Mutating a Nanobody Against a Clostridial DUF4258 Protein

The target, a DUF4258 domain-containing protein from Clostridia: MNDFDIKMIKKLILKGQWLLSEHALDKLLERNLRIVDVLTSILNGEILEDYPDDPRGHSCLILGKKDNKYIHTVCGFQNKSLVIITSYIPELPKWIDERTRGGKYHE

The starting binder, a nanobody (VHH): EVQLVESGGGLVQPGRSLTLSCAASGFDPSNGVLGWYRQAPGKQRELVAAIYDEFTEYADSVKGRFTISRDNAKNSIYLQMNSLRPEDTALYYCAAQPFTPDNKFYWGQGTQVTVSS

In silico complex, binder last:
Amino acid sequence: MNDFDIKMIKKLILKGQWLLSEHALDKLLERNLRIVDVLTSILNGEILEDYPDDPRGHSCLILGKKDNKYIHTVCGFQNKSLVIITSYIPELPKWIDERTRGGKYHE
Amino acid sequence: EVQLVESGGGLVQPGRSLTLSCAASGFDPSNGVLGWYRQAPGKQRELVAAIYDEFTEYADSVKGRFTISRDNAKNSIYLQMNSLRPEDTALYYCAAQPFTPDNKFYWGQGTQVTVSS
Repeated sequence: MNDFDIKMIKKLILKGQWLLSEHALDKLLERNLRIVDVLTSILNGEILEDYPDDPRGHSCLILGKKDNKYIHTVCGFQNKSLVIITSYIPELPKWIDERTRGGKYHE
Repeated sequence: EVQLVESGGGLVQPGRSLTLSCAASGFDPSNGVLGWYRQAPGKQRELVAAIYDEFTEYADSVKGRFTISRDNAKNSIYLQMNSLRPEDTALYYCAAQPFTPDNKFYWGQGTQVTVSS
């Protein structure tokens, strides 16, 4: 897969070409996040960070919003489908706000 | 379960207007996506317009001419198609994507729109 494009990601979701990894499903359950909120947040979202060197394959971080909450979602591609790898609400100490990492805690 | 019934298709002349309707049941319109898709002969099915939350999305080929809307009281969505062109000729489907983990996508039967002089 080439570079990520938010328009392509939204198009894949609207075509139903998406799936959850096993990790993402586990994390959604732990975090009490509904997949509908995650996918809807991506549809109004933007790519915040790009991870071309992720050992699991090229991935990106999407910042989106649902019901006045910011949601971060890490996405990749597999077999021409969008893969939702994990999702969470950004919070301290890792994130100072929805766009700004908390420096020394994660690199 | 989710049920979708389209209506309003027909034969119209170029430049005219047509309104498609889709009655939806078994779907929470505040969650997931409702939309219109179309398939012309010899082409793949493509998104025309979608509505989710307070947002709408349109295919580039229909922007400015088509408008999707929702009436929650009637549990219905509509597609207002203005300035119709022969290339808009297609079978139009209403669809619902509730965004469940099994990734089910629900389709109506389709309604034909033919734009011809």

Residues are numbered sequentially along each chain, with no antibody numbering scheme. The target site combines helical residues, including Ile13, Leu14, Lys15, Ile35, Val36, Leu39 and Leu43, with a loop bearing Gly16 and Trp18. In the starting nanobody, CDR3 sets Phe99 among the hydrophobic side chains, Asn103 against the loop and Phe105 over the target's Lys15 and Gly16, while CDR2 reaches the target's Leu14, Leu43 and Asn44. All structures and all effects on binding are computed, not measured. Each mutant is made from the best design so far, called the template, and compared with it.

1. The model estimates that D53K+F55V leaves binding about the same. In the template's CDR2, Asp53 forms a salt bridge with target Lys66, and Phe55 rests on target Asn44. The mutant docks differently, pairing Lys53 with the target's Glu22 and Asp26 and placing Val55 on its Leu29. The reversed charge finds acidic partners without a net advantage, so the template stays.

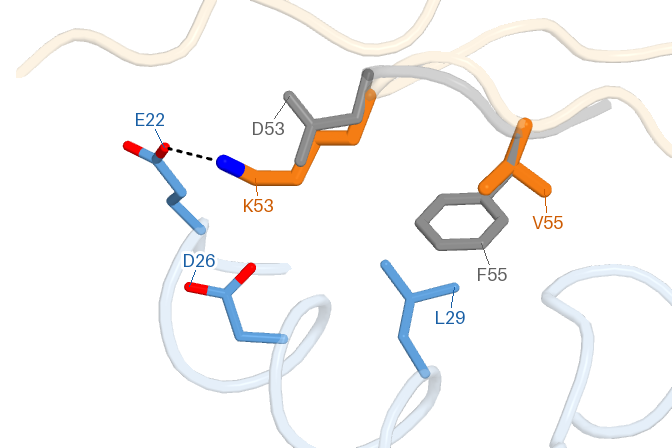
D53K+F55V near target Glu22, Asp26 and Leu29, with the old binder overlaid on the new pose, old side chains in gray, new ones in orange and target residues in blue. Each close-up shows one of several predicted models, with close polar atoms joined by dashes; the text follows the consensus of the predictions, so the two can differ.

2. In the P98Q mutant, the predicted interaction is essentially preserved. Pro98 of CDR3 only grazes target Val36, and glutamine finds no lasting partner. The hydrogen bond from binder Asn31 to target Arg34 disappears at little apparent cost. The mutation is not kept.

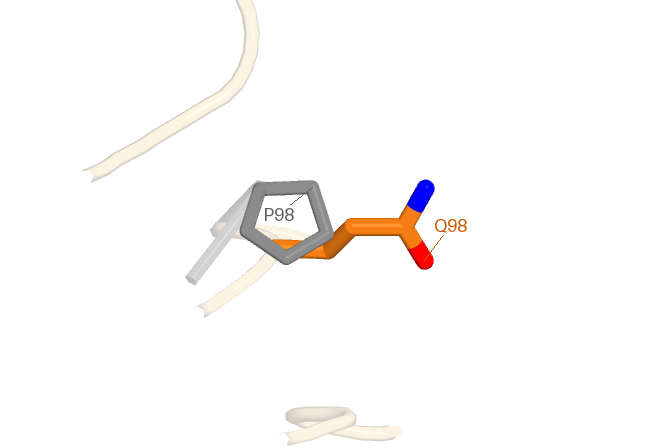
P98Q, with no target residue near enough to be drawn.

3. F105R is predicted to make the binder stickier toward the target. In CDR3, a ring lying on target Lys15 and Gly16 gives way to an arginine that hydrogen-bonds to the Lys15 backbone, suggesting that a flexible donor suits this spot. Elsewhere, binder Tyr52 gains a hydrogen bond to target Thr40, binder Leu47 moves from target Leu14 to Lys15, and binder Asn31 and Tyr37 lose their hydrogen bonds to the target. This mutant becomes the template.

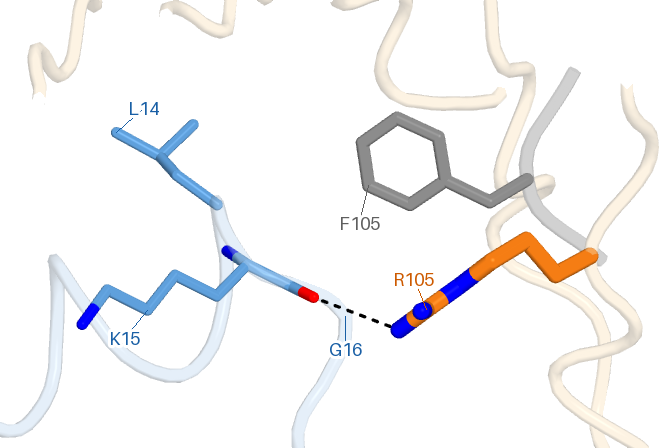
F105R beside target Leu14, Lys15 and Gly16.

4. N103M seems to diminish modelled affinity sharply. Asn103 of CDR3 hydrogen-bonds to the backbone of target Gly16 and Trp18, and also bonds to and lies against the Trp18 side chain. Methionine has no amide to reproduce this network, which may be why the mutant cannot be placed reliably on the target.

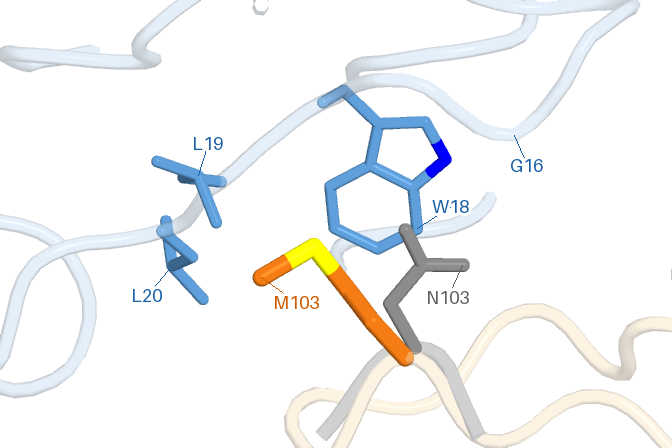
N103M, overlaid on the template's pose, with target Gly16, Trp18, Leu19 and Leu20.

5. The model estimates that Q97I greatly diminishes binding. In the template, Gln97 of CDR3 touches target Gly16 and hydrogen-bonds to its backbone, whereas isoleucine can only lean on target Lys15 and Gly16. Contacts around target Leu14 rearrange, and binder Tyr52 lets go of target Thr40. The new contacts apparently do not repay these losses.

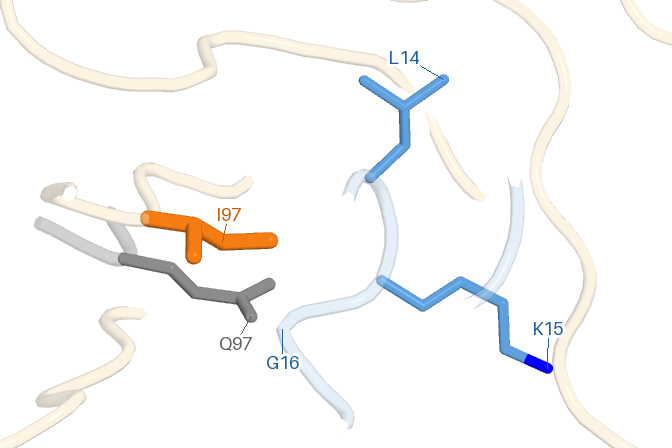
Q97I beside target Leu14, Lys15 and Gly16.

6. In the F99D+P101L mutant, the computed interaction is much weaker. The template's Phe99 lies against target Ile13, Val36 and Leu39, and its Pro101 against target Leu25 and Ile35. Neither replacement holds a contact, and the binder shifts. A carboxylate is probably unwelcome on so hydrophobic a surface, although the effects of the two CDR3 mutations cannot be separated.

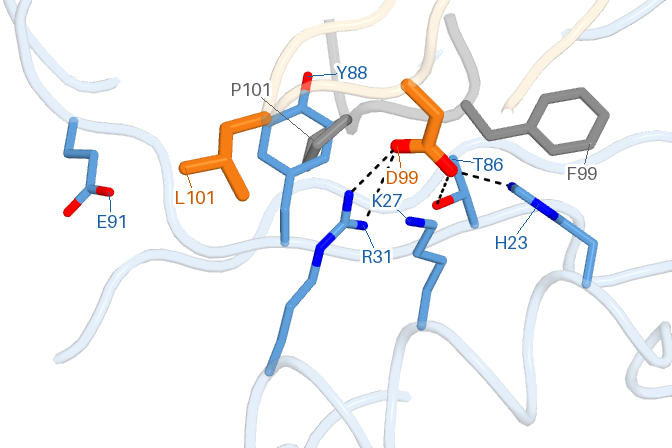
F99D+P101L, with the old binder overlaid on the new pose, and target His23, Lys27, Arg31, Thr86, Tyr88 and Glu91.

7. F99A is expected to leave the binder far less sticky. Alanine touches target Ile35 and Val36 but no longer reaches Ile13 or Leu39, and a new hydrogen bond from binder Tyr52 to the target's Val36 backbone does not compensate. Being nonpolar seems insufficient here without the bulk to span the patch.

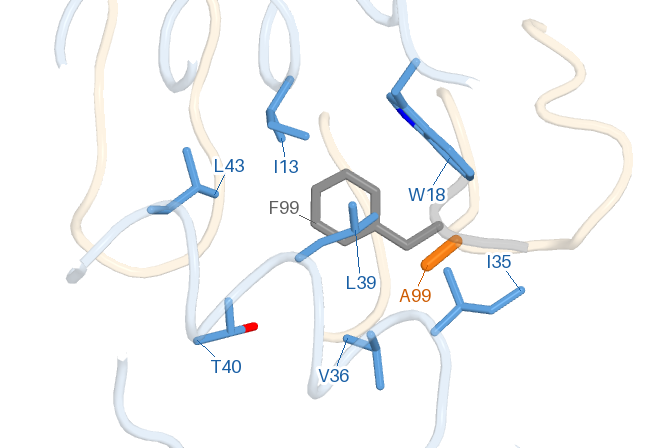
F99A among target Ile13, Trp18, Ile35, Val36, Leu39, Thr40 and Leu43.

8. N103Q appears to cut predicted affinity severely. Glutamine retains the amide with which binder Asn103 engages target Gly16 and Trp18, yet no dependable binding mode emerges. Hydrogen bonds are sensitive to distance and angle, and the extra methylene probably puts the amide out of register.

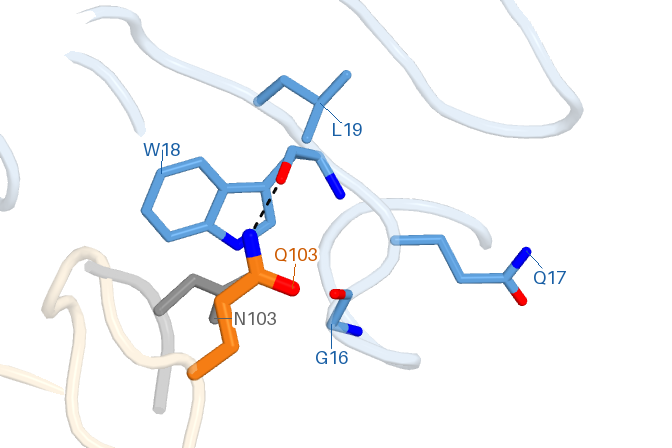
N103Q with target Gly16, Gln17, Trp18 and Leu19.

9. By the model's estimate, N103I reduces binding by a wide margin. Isoleucine is near asparagine in size, but its side chain cannot hydrogen-bond to target Gly16 or Trp18. The binder adopts another orientation, with Ile103 against target Leu19. Taken with the methionine and glutamine mutants, this suggests that both polarity and length matter.

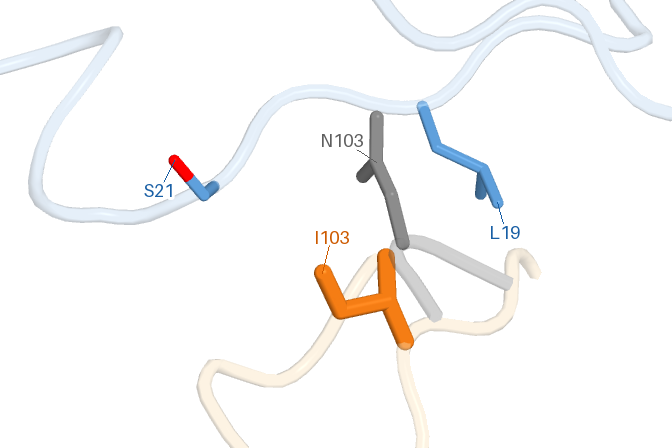
N103I, with the old binder overlaid on the new pose, near target Leu19 and Ser21.

10. In the S30G+F55L mutant, the predicted interaction is strengthened. Position 30 of CDR1 only skims the target before and after. In CDR2, Phe55 touches target Leu14, Leu43 and Asn44, while the smaller leucine keeps just Leu43. Binder Asn31, Glu57 and Phe99 gain contacts with target Val36, Lys15 and Thr40, respectively, although binder Leu47 leaves Lys15 and binder Tyr52 loses its hydrogen bond to Thr40. Smaller side chains may let the loops settle more favorably, but neither mutation can be credited alone. Both join F105R in the template.

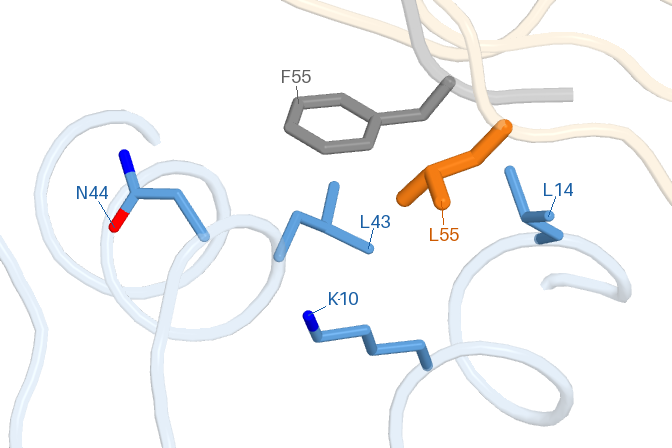
F55L with target Lys10, Leu14, Leu43 and Asn44.

11. F99M renders the binder much less sticky in the model. Binder Phe99 now spans target Ile13, Val36, Leu39, Thr40 and Leu43, of which methionine retains only Val36 and Leu39. Binder Glu57 also loses target Lys15, which binder Leu47 regains. A flexible hydrophobic chain seems a poor substitute for a broad, rigid ring.

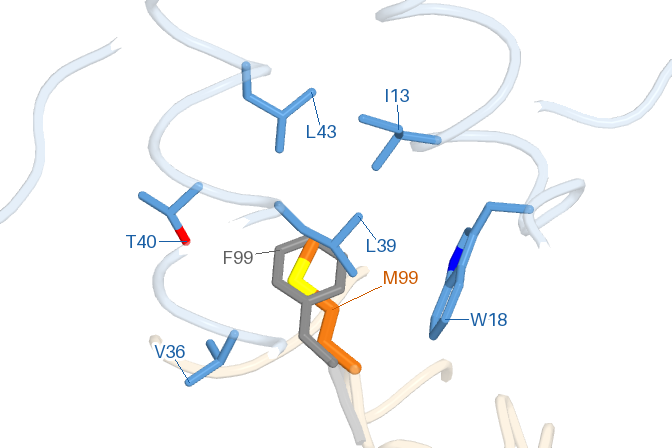
F99M among target Ile13, Trp18, Val36, Leu39, Thr40 and Leu43.

12. R105W seems to lower computed affinity steeply. Tryptophan covers target Leu14, Lys15 and Gly16 but gives up arginine's backbone hydrogen bond. The binder shifts, recovering the starting contacts of its Asn31, Tyr37 and Leu47, while its Leu55 leaves target Leu43 and its Glu57 loses a salt bridge to target Lys11. As with the original phenylalanine, aromatic packing here appears less useful than what arginine offers.

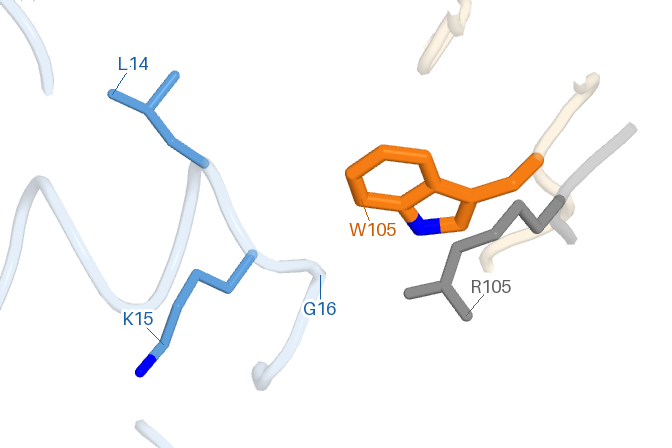
R105W beside target Leu14, Lys15 and Gly16.

13. The model estimates that E57Q+T100M diminishes binding. Gln57 in CDR2 still lies against target Lys11, Leu14 and Lys15, but a neutral amide cannot keep the salt bridge to Lys11. Position 100 in CDR3 merely brushes target Trp18 and Ile35 with either side chain. The lost charge is the likelier cause, though it is not tested alone.

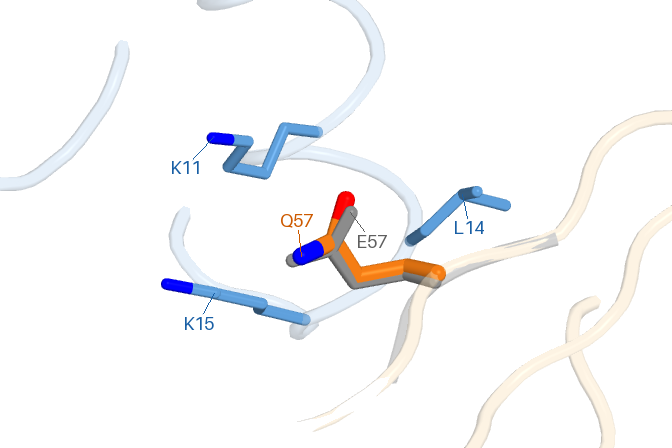
E57Q with target Lys11, Leu14 and Lys15.

14. In the G30L+E57H mutant, the modelled interaction is greatly weakened. Binder Gly30 grazes target Thr40, whereas leucine has no stable partner. Binder His57 keeps target Leu14 but loses Lys15 and the Lys11 salt bridge. The pose shifts, and binder Phe99 parts from target Thr40. The missing charge, the added bulk in CDR1, or both could be responsible.

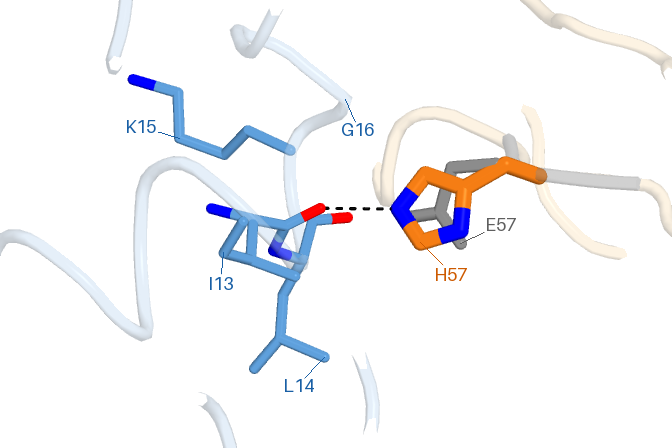
E57H, with the old binder overlaid on the new pose, near target Ile13, Leu14, Lys15 and Gly16.

15. F99Y is predicted to make the binder far less sticky. Tyrosine adds only a hydroxyl to binder Phe99, yet the mutant has no convincing placement. The patch around target Ile13, Leu39 and Leu43 may offer that group neither room nor a hydrogen-bonding partner.

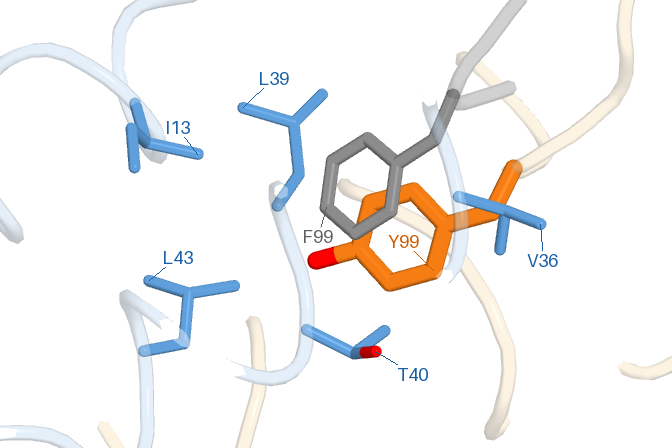
F99Y, overlaid on the template's pose, with target Ile13, Val36, Leu39, Thr40 and Leu43.

16. A50K+L55K appears to diminish predicted affinity drastically. In CDR2, Ala50 and Leu55 rest on target Leu14 and Leu43, respectively. Lys50 scarcely contacts Leu14, and Lys55 hydrogen-bonds to target Asn44 instead. Binder Tyr52 picks up target Leu14, but binder Glu57 loses both Leu14 and the Lys11 salt bridge. Added positive charges plausibly sit badly on a hydrophobic surface bordered by lysines.

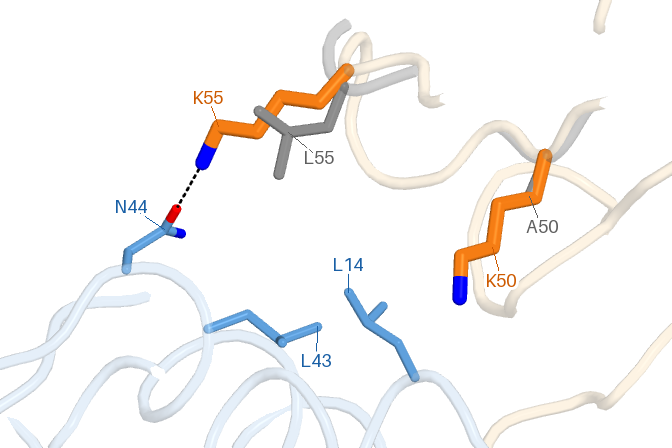
A50K+L55K, with the old binder overlaid on the new pose, near target Leu14, Leu43 and Asn44.

17. The model estimates a large loss of binding for V33F+F99E. In the template, Val33 of CDR1 touches target Leu14 and Phe99 covers the hydrophobic patch. The mutant yields no trustworthy pose, so its contacts cannot explain the result. Crowding at position 33 and burial of a charge at 99 are both possible causes.

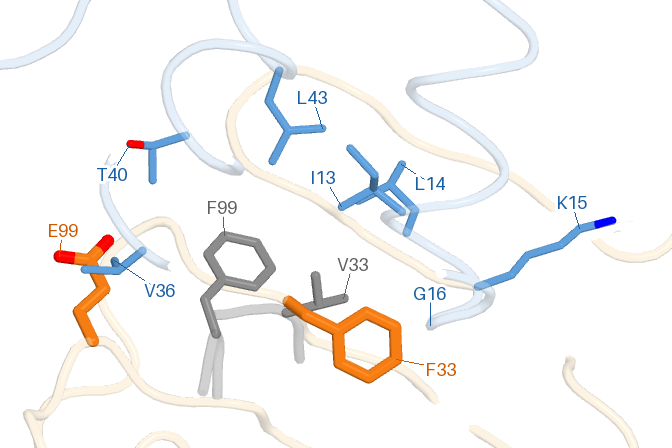
V33F+F99E, overlaid on the template's pose, with target residues including Ile13, Leu14, Val36 and Leu43.

18. In the L55V+N103W mutant, the predicted interaction is far weaker. The binder docks differently: Val55 meets target Leu29 in place of Leu43, and Trp103 lies against target Leu19, Ser21, Gln78 and Val83. Losing the hydrogen bonds to target Gly16 and Trp18 is a likely cause, in line with the other mutants at 103, though L55V may contribute.

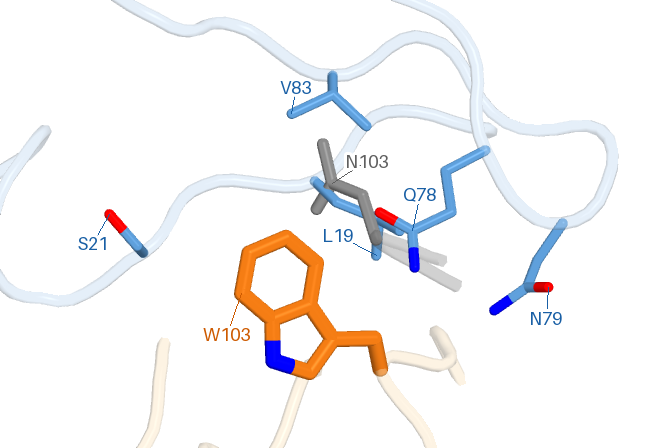
N103W, with the old binder overlaid on the new pose, near target Leu19, Ser21, Gln78, Asn79 and Val83.

The best design is mutant 10, which carries S30G+F55L+F105R and is predicted to bind far better than the starting nanobody.

Its sequence: EVQLVESGGGLVQPGRSLTLSCAASGFDPGNGVLGWYRQAPGKQRELVAAIYDELTEYADSVKGRFTISRDNAKNSIYLQMNSLRPEDTALYYCAAQPFTPDNKRYWGQGTQVTVSS

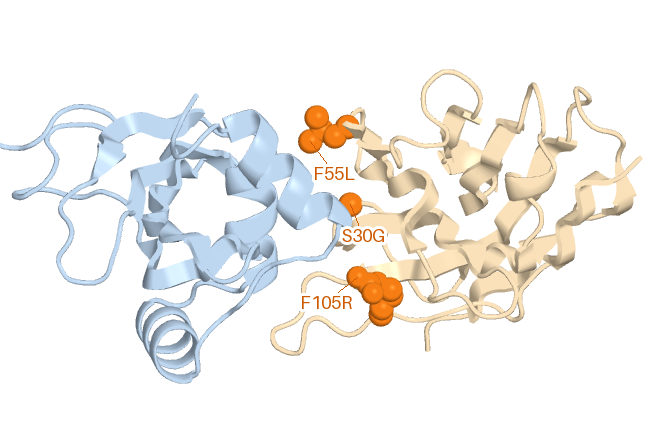
The whole final complex, with the target in pale blue, the binder in pale orange and side chains that differ from the start as orange spheres.

Against this target, the predictions favor a CDR3 that joins a hydrophobic anchor to precise hydrogen bonding. Binder position 99 prefers phenylalanine on the patch of target Ile13, Val36, Leu39, Thr40 and Leu43, with binder Pro101 alongside on target Leu25 and Ile35. Position 103 prefers asparagine against the target's Gly16 and Trp18, and position 105 prefers arginine, bonded to the target's Lys15 backbone, over either aromatic residue tried. Glutamine is favored over isoleucine at 97, although it is not among the final design's main contacts.

Around this core, the favored binder has the small nonpolar Val33 and Ala50 on target Leu14, a negatively charged Glu57 facing target Lys11, and Leu55 on target Leu43, introduced together with Gly30. The predictions argue against paired lysines at binder positions 50 and 55, against combinations that remove the charge at 57, and against replacing binder Phe99 or Asn103, even with such close relatives as tyrosine and glutamine.